# Side-chain chemistry at a nanobody interface with a Streptomyces ester cyclase

A helical glutamine, able both to pack against a binder and to hydrogen-bond with its backbone, marked this site on an ester cyclase from Streptomyces. Around it lay two glutamates, a glycine-rich loop and a hydrophobic patch. No binding measurements entered this work: every structure and outcome was predicted.

Target sequence: MNHLEQLYRRWLQDFWGGDFEVAQDILTPGFVGHWPGQDVHGPGGAIEQVEQSHACFSDINTTLDVGPLVDGSLVAARWTFHGSYRGGIPGATAPAGTRIGFTGHDLFRAEGDRFAEYWVVSDVLGMMTRLGALGG

Starting nanobody: EVQLVESGGGLVQTGDSLRLSCAASGSDVGNLIMAWFRQAPGKQRELVARVVNPDTTRYADFAKVRFTISRDTAKQTVYLQMSSLRPEDTAVYYCAVEPFGFSYWGQGTQVTVSS

Modelled complex:
């Protein structure tokens, strides 16, 4: 398995599964992540994004649908997030325990043996809509 | 609807301490990321601290030493303990809940630190 493929699987499975200390191993100190509408910085910024997922969902399992595809220092993939809603999102009508899924695409640029830059697009709007959180 | 109500602001002197409270009502937000932000006159709103469910905290560099965020989940309340206050800490302090890039803000509480 390519080293960058191994790195991506640690991101998707270990890091997003809740092993937050993995971030220091797989991301450069200067990491920049481009989430829609915001940039986050360093492994700490990435950890905050994963912490949000765990605050809203339990029983998280993210499956790899396509890839990872590696071209030089770039890694791309399509994934599906699965989780059980914990409740607590303002305005949401879905009950706690509701099973939800949504898809997204990752693009990484590596520097050496760690990821330095990240772009993500995901169907969070669809997810929030399905939870009934965007009414009103 | 979720309502976030900040309290505890006021006029204080340089070197004083102040504790801000943010109570959430309307929905149970106890497991979500909650945060304090501040906005000084003419400046962009900036992060002060986050508490992530249940016990993880994060601080902006300027806040690491002097400020402590904490949460009482049973009361759905988040606190910001501020010590050694300085004139540059003068701002409106906002409580927020931040699910997935959507922000739900309180009305803010004014903190004014005189020299």
């Amino acid at each position: 398995m390519n080293h960058l493929e191994q790195l991506y699987r640690r991101w998707l499975q270990d890091f997003w599964g809740g092993d937050f200390e993995v971030a220091q191993d797989i991301l450069t100190p200067g990491f920049v992540g481009h989430w829609p509408g915001q940039d986050v910085h360093g492994p700490g910024g990435a950890i905050e994004q994963v912490e949000q997922s765990h605050a809203c969902f339990s029983d998280i399992n993210t499956t790899l649908d396509v890839g990872p595809l590696v071209d030089g220092s770039l890694v791309a993939a399509r994934w599906t997030f699965h989780g059980s809603y914990r409740g607590g999102i303002p305005g949401a009508t879905a009950p706690a325990g509701t099973r939800i899924g949504f898809t997204g695409h990752d693009l990484f640029r590596a520097e050496g043996d760690r990821f330095a830059e990240y772009w993500v697009v995901s169907d969070v709007l669809g997810m929030m809509t399905r939870l009934g959180a965007l009414g009103g | 609807e979720v309502q976030l109500v900040e309290s505890g602001g006021g006029l204080v002197q340089t070197g004083d301490s102040l504790r801000l409270s943010c109570a959430a009502s309307g929905s149970d937000v106890g497991n979500l990321i909650m945060a304090w932000f501040r906005q000084a006159p003419g400046k962009q709103r900036e992060l002060v601290a986050r508490v992530v469910n249940p016990d993880t905290t994060r601080y902006a560099d300027f806040a690491k030493v002097r400020f402590t965020i904490s949460r009482d989940t049973a009361k759905q309340t988040v606190y910001l303990q501020m010590s050694s206050l300085r004139p540059e800490d003068t701002a409106v302090y906002y409580c927020a809940v931040e699910p997935f890039g959507f922000s739900y803000w309180g009305q803010g509480t004014q903190v004014t630190v005189s020299s």

Numbering ran sequentially along each chain, without an antibody scheme. Each step was compared with the working design, the best so far, and its swaps were discarded unless described as kept.

## The binding loops and their surroundings

Step 1 combined N31H in CDR1 with N53D and P54D in CDR2, and it seemed to leave predicted affinity lower. Binder N31 and N53 had only grazed target A55, with N31 also brushing R86, while P54 had no stable contact. The variant could not be placed reliably, so the cause remained open.

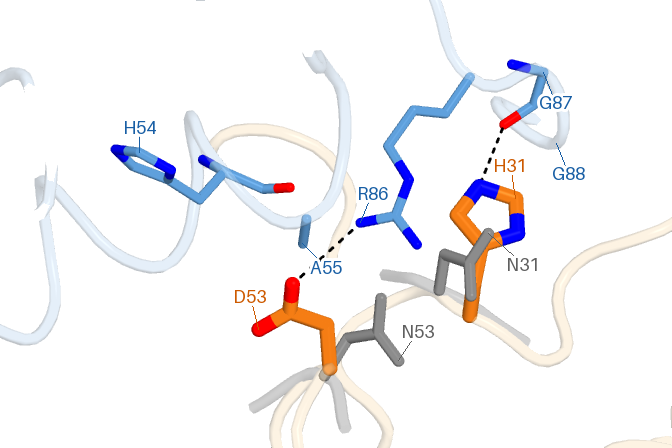
N31H and N53D near target A55 and R86, with old side chains in gray, new ones in orange and target residues in blue. These views use one predicted model apiece and draw its polar contacts as dashes; the description keeps to bonds found in a majority of the models.

Step 2, the CDR3 swap F102W, probably impaired binding in the model. Binder F102 had rested against target L125, M128 and L134. No dependable arrangement emerged with tryptophan, whose larger ring may have fitted this patch poorly.

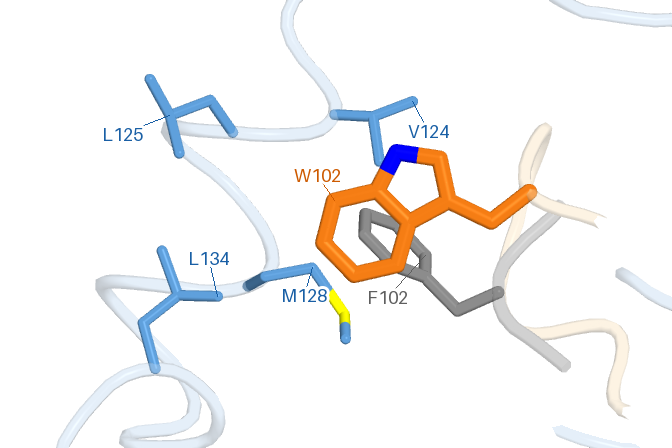
Binder F102W beside target L125, M128 and L134.

Step 3 introduced I33E, P99T and F100Y, and the predicted consequence for complex formation was a loss. Binder I33 had contacted target Q52, P99 had met target I89, and F100 had lain among target Q52, S53, C56, F57, V124 and M127. All three positions became more polar, but without a reliable structure no single swap could be blamed.

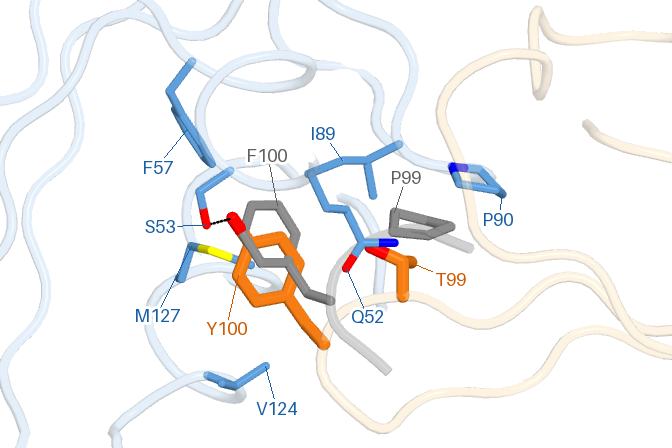
F100Y and P99T near target Q52, S53, F57 and I89.

Bearing L32P, F100W and Y104E in step 4, the binder was expected to bind less strongly. Binder L32 had covered target C56, G88 and I89, and Y104 had leaned on target P90. The new contacts were uncertain; a constrained backbone, a bulkier ring or a charge beside proline could each have contributed.

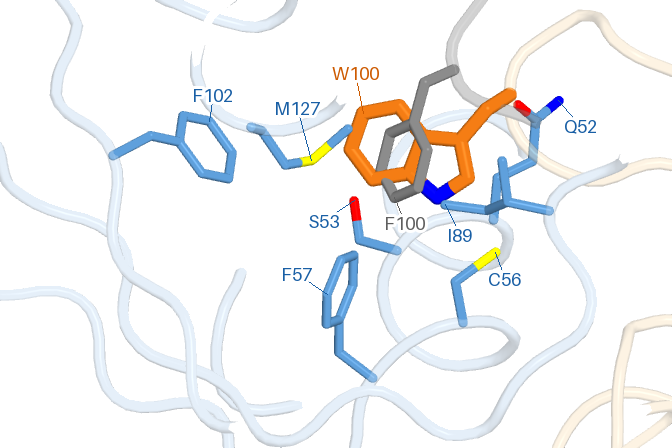
F100W among target Q52, C56, F57 and M127.

After I33Q, V52H and V97H in step 5, the modelled interface was plausibly less stable. The original side chains had touched target Q52, E51 and P90, respectively. Polar replacements may have disturbed this packing, although the variant's position was unresolved.

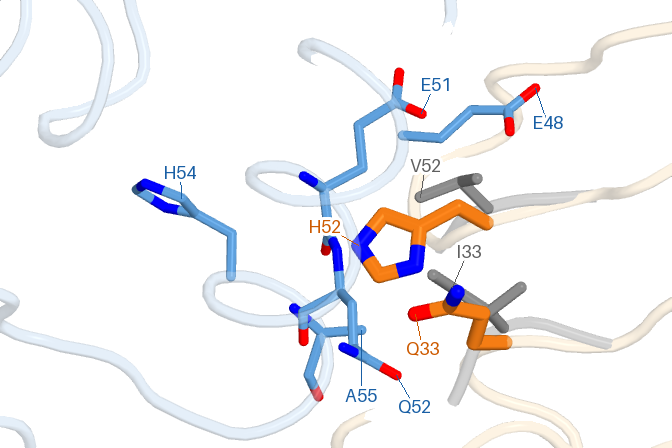
V52H and I33Q, overlaid on the earlier pose, near target E51, Q52 and A55.

Step 6, with S27N, V52D and Y104G, appeared to lower computed affinity and gave no trustworthy pose. Binder S27 had lacked a steady partner. Of the other swaps, one could have set an acid against target E51, and the other removed the ring that met target P90.

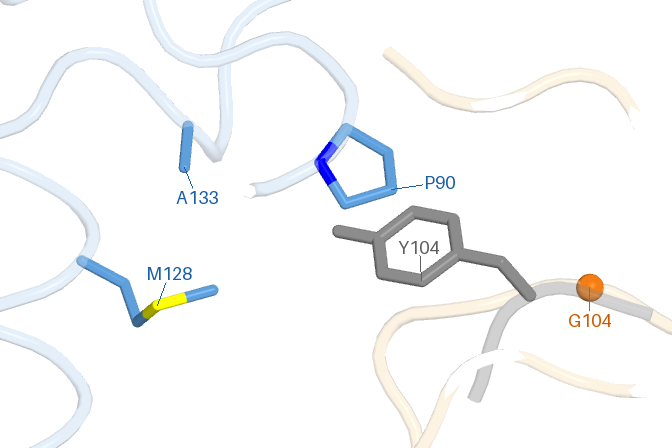
Y104G, overlaid on the earlier pose, near target P90 and M128.

In step 7, N31Q, R50W and F100N probably weakened predicted binding. They removed the charge through which binder R50 had paired with target E48, along with the ring at binder position 100. Either loss could have mattered, but the replacement contacts were undefined.

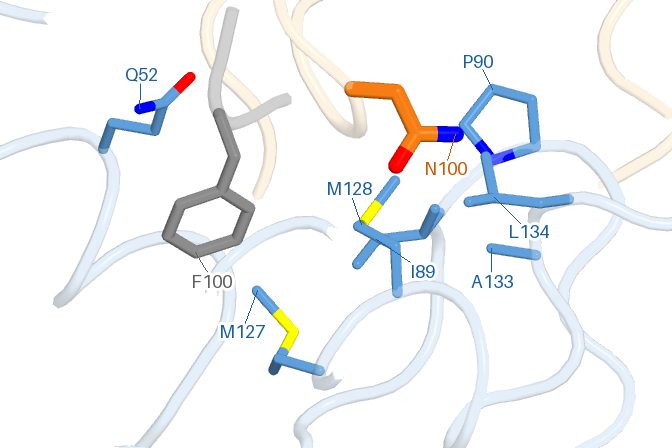
F100N, overlaid on the earlier pose, with target Q52, I89 and M127.

For G101R alone, in step 8, the computed result was a loss in complex formation. Binder G101 had just brushed target Q52, and the arginine variant found no convincing placement. This part of CDR3 may have lacked room for a long side chain or needed glycine's backbone freedom.

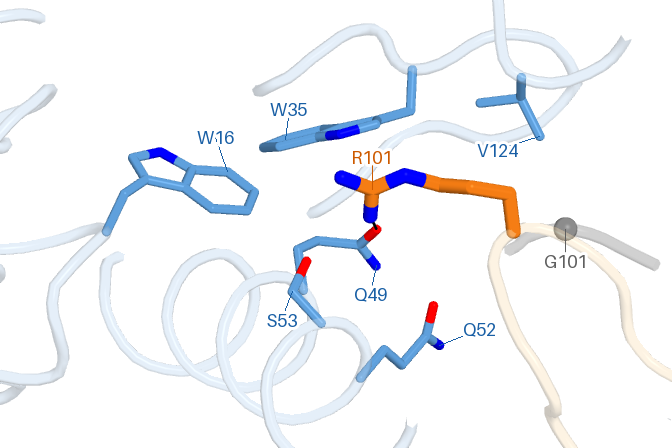
G101R near target W35, Q49, Q52 and V124.

## CDR1 and CDR3 between helix and loop

Carrying D28N, N31H and F100Y in step 9, the binder was predicted to bind far more strongly, and all three swaps were kept. Binder Y100 retained the backbone hydrogen bond to target Q52 and most of the earlier packing, while adding a hydrogen bond to target S53, presumably through its hydroxyl. Binder H31 now packed against target R86, I33 reached target A55, and N28 remained peripheral.

No swap was isolated here. N31H and F100Y had each appeared in an unfavorable combination, which suggested that their companions had masked or prevented any benefit.

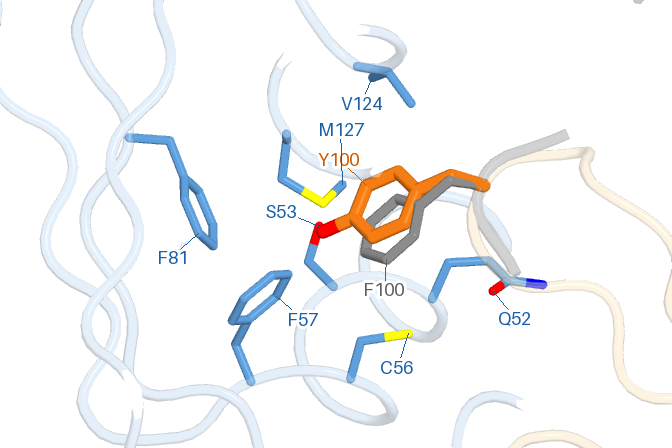
F100Y among target Q52, S53, C56, F57 and M127.

After L32D in step 10, the modelled interface was much less stable. The CDR1 leucine had lain against target G88, whereas the aspartate variant could not be positioned with confidence. Burying a carboxylate against a glycine-rich loop plausibly cost hydration with little in return.

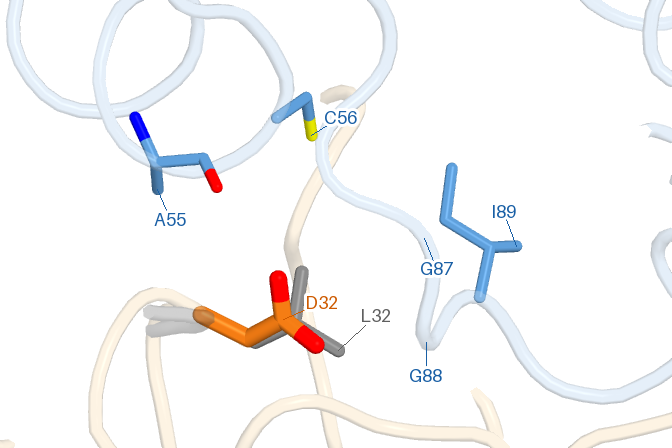
L32D, overlaid on the earlier pose, near target C56, G88 and I89.

Step 11, P99Y in CDR3, seemed to leave predicted affinity far higher and was kept. Proline had reached only target I89, but tyrosine spanned I89, P90 and M128. Binder G101 also gained a backbone hydrogen bond to target Q52, although I33 lost contact with target E51. The ring apparently bridged loop and helix, and removing proline may have let the neighboring backbone adjust.

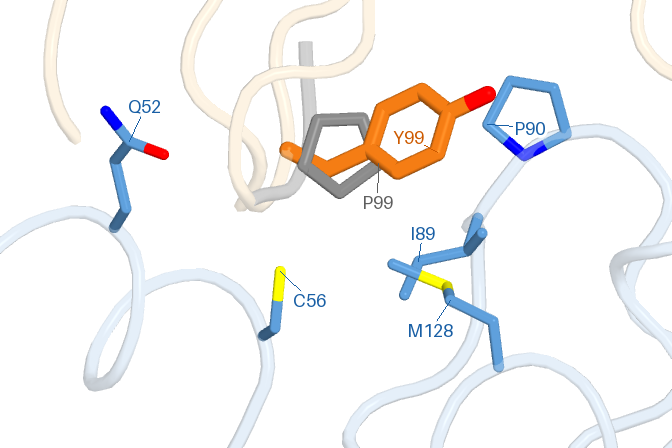
P99Y beside target I89, P90 and M128.

## The rim of the interface

In step 12, N28D, V97I and F102L probably made no difference to computed binding. Binder residue 28 still skimmed target G87 and G88, and I97 met target P90 as valine had. Binder L102 scarcely reached target M128, where phenylalanine had packed, while I33 regained target E51.

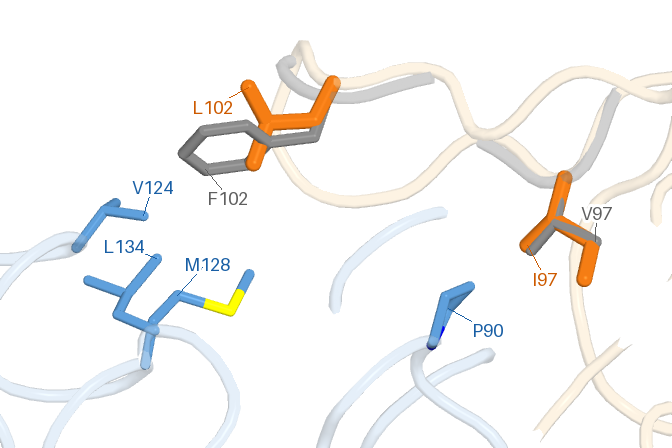
F102L and V97I near target P90 and M128.

Step 13 joined N28D and V97I to N53T, for a predicted gain in complex formation, and all three were kept. The contacts did not explain it: binder T53 had no lasting partner, D28 and I97 behaved like their predecessors, and H31 lost a hydrogen bond to the backbone of target A55. Comparison with step 12 suggested a benefit from threonine, from retaining binder F102, or both.

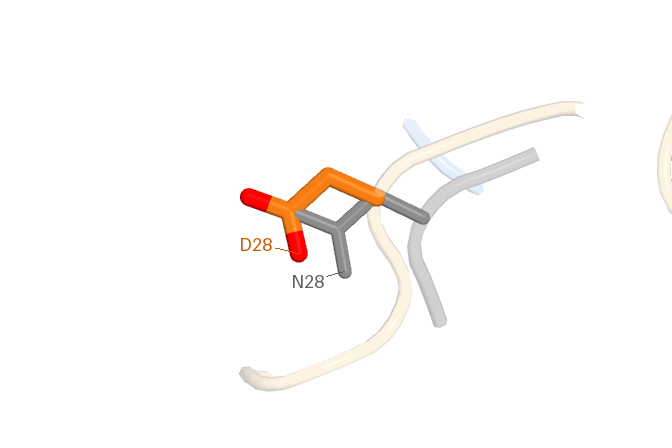
N28D, with no target residue close enough to be drawn.

## CDR3 and the hydrophobic patch

With the reversion Y99P in step 14, the binder was expected to hold the target less strongly. Proline retained target I89 but gave up P90 and M128, and binder G101 lost its bond to target Q52. New contacts from binder V29, E98 and F102, to target G88, Q52 and L134 respectively, apparently did not compensate.

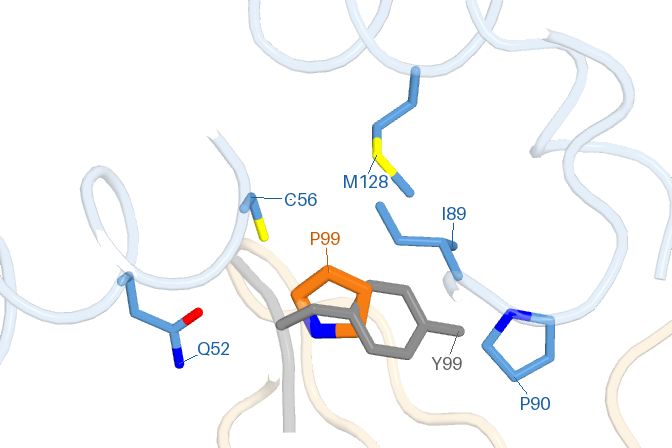
Y99P near target Q52, I89, P90 and M128.

After Y99F in step 15, the modelled interface was plausibly as stable as before, and the working design retained tyrosine. Phenylalanine covered the same target residues, I89, P90 and M128, implying that the ring mattered here and the hydroxyl added little.

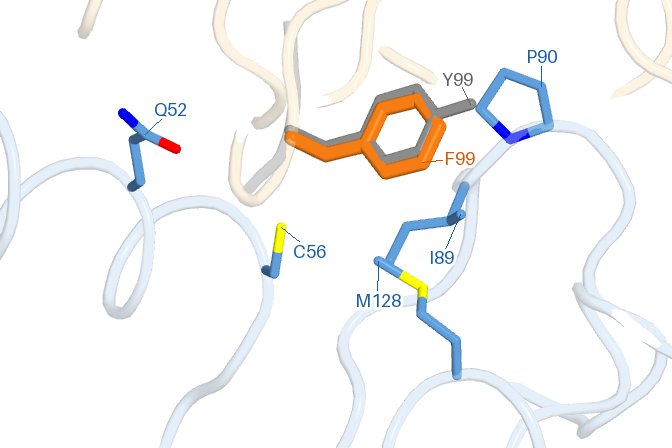
Y99F beside target I89, P90 and M128.

Step 16, with S27L, Y100L and G101S, appeared to leave predicted affinity far lower. Binder L100 preserved the backbone bond to target Q52 but lost target S53 and V124. Binder S101 lost glycine's bond to target Q52, and L32 left target C56. Gains elsewhere, including binder L27 against target P90 and a salt bridge from binder R50 to target E48, seemingly could not offset the disturbance of CDR3.

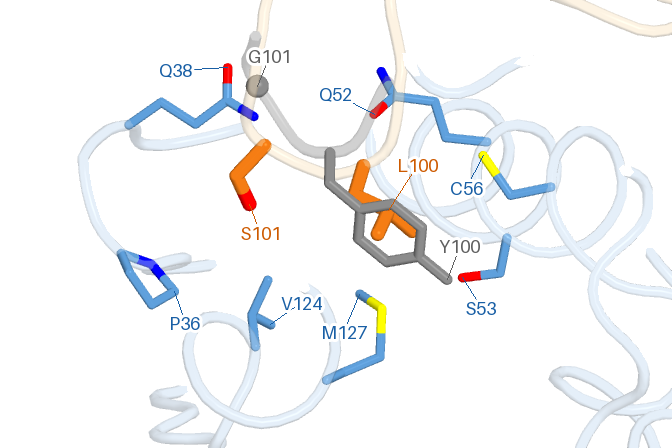
Y100L and G101S near target Q38, Q52, S53 and V124.

## Requirements of the site

The best design was that of step 13. It differed from the start by N31H, N53T, V97I, P99Y and F100Y, had a confidently modelled interface, and was predicted to bind far better.

Final nanobody: EVQLVESGGGLVQTGDSLRLSCAASGSDVGHLIMAWFRQAPGKQRELVARVVTPDTTRYADFAKVRFTISRDTAKQTVYLQMSSLRPEDTAVYYCAIEYYGFSYWGQGTQVTVSS

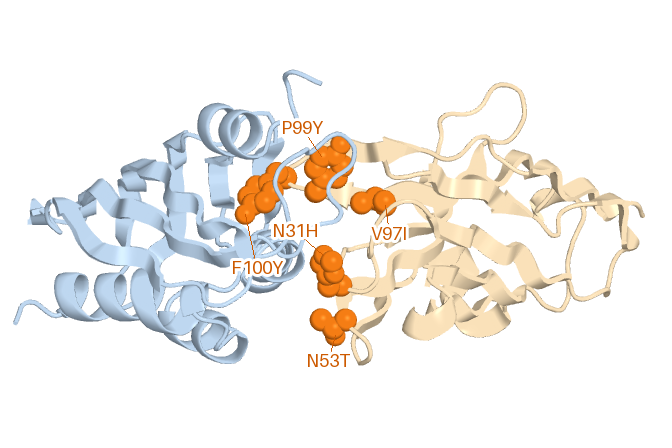
The final complex, with the target in pale blue, the binder in pale orange and side chains that differ from the start as orange spheres.

The predictions favored two adjacent aromatic residues in the binder's CDR3: tyrosine or phenylalanine at 99 to span target I89, P90 and M128, and tyrosine at 100 to cover the hydrophobic patch while bonding to target S53. Glycine was preferred at binder 101, whose backbone joined that of Y100 in engaging target Q52. Around this core, the favored binder placed L32 against target C56 and G88, F102 against M128, H31 against R86, and I97 and Y104 against P90, while its R58 formed a salt bridge with target E51.

The clearest things to avoid in the binder were aspartate at 32, proline at 99, arginine at 101 and tryptophan at 102. Polar replacements at 33, 52 and 97 and loss of the rings at 100 and 104 were also disfavored by the predictions, though only in combination with other swaps.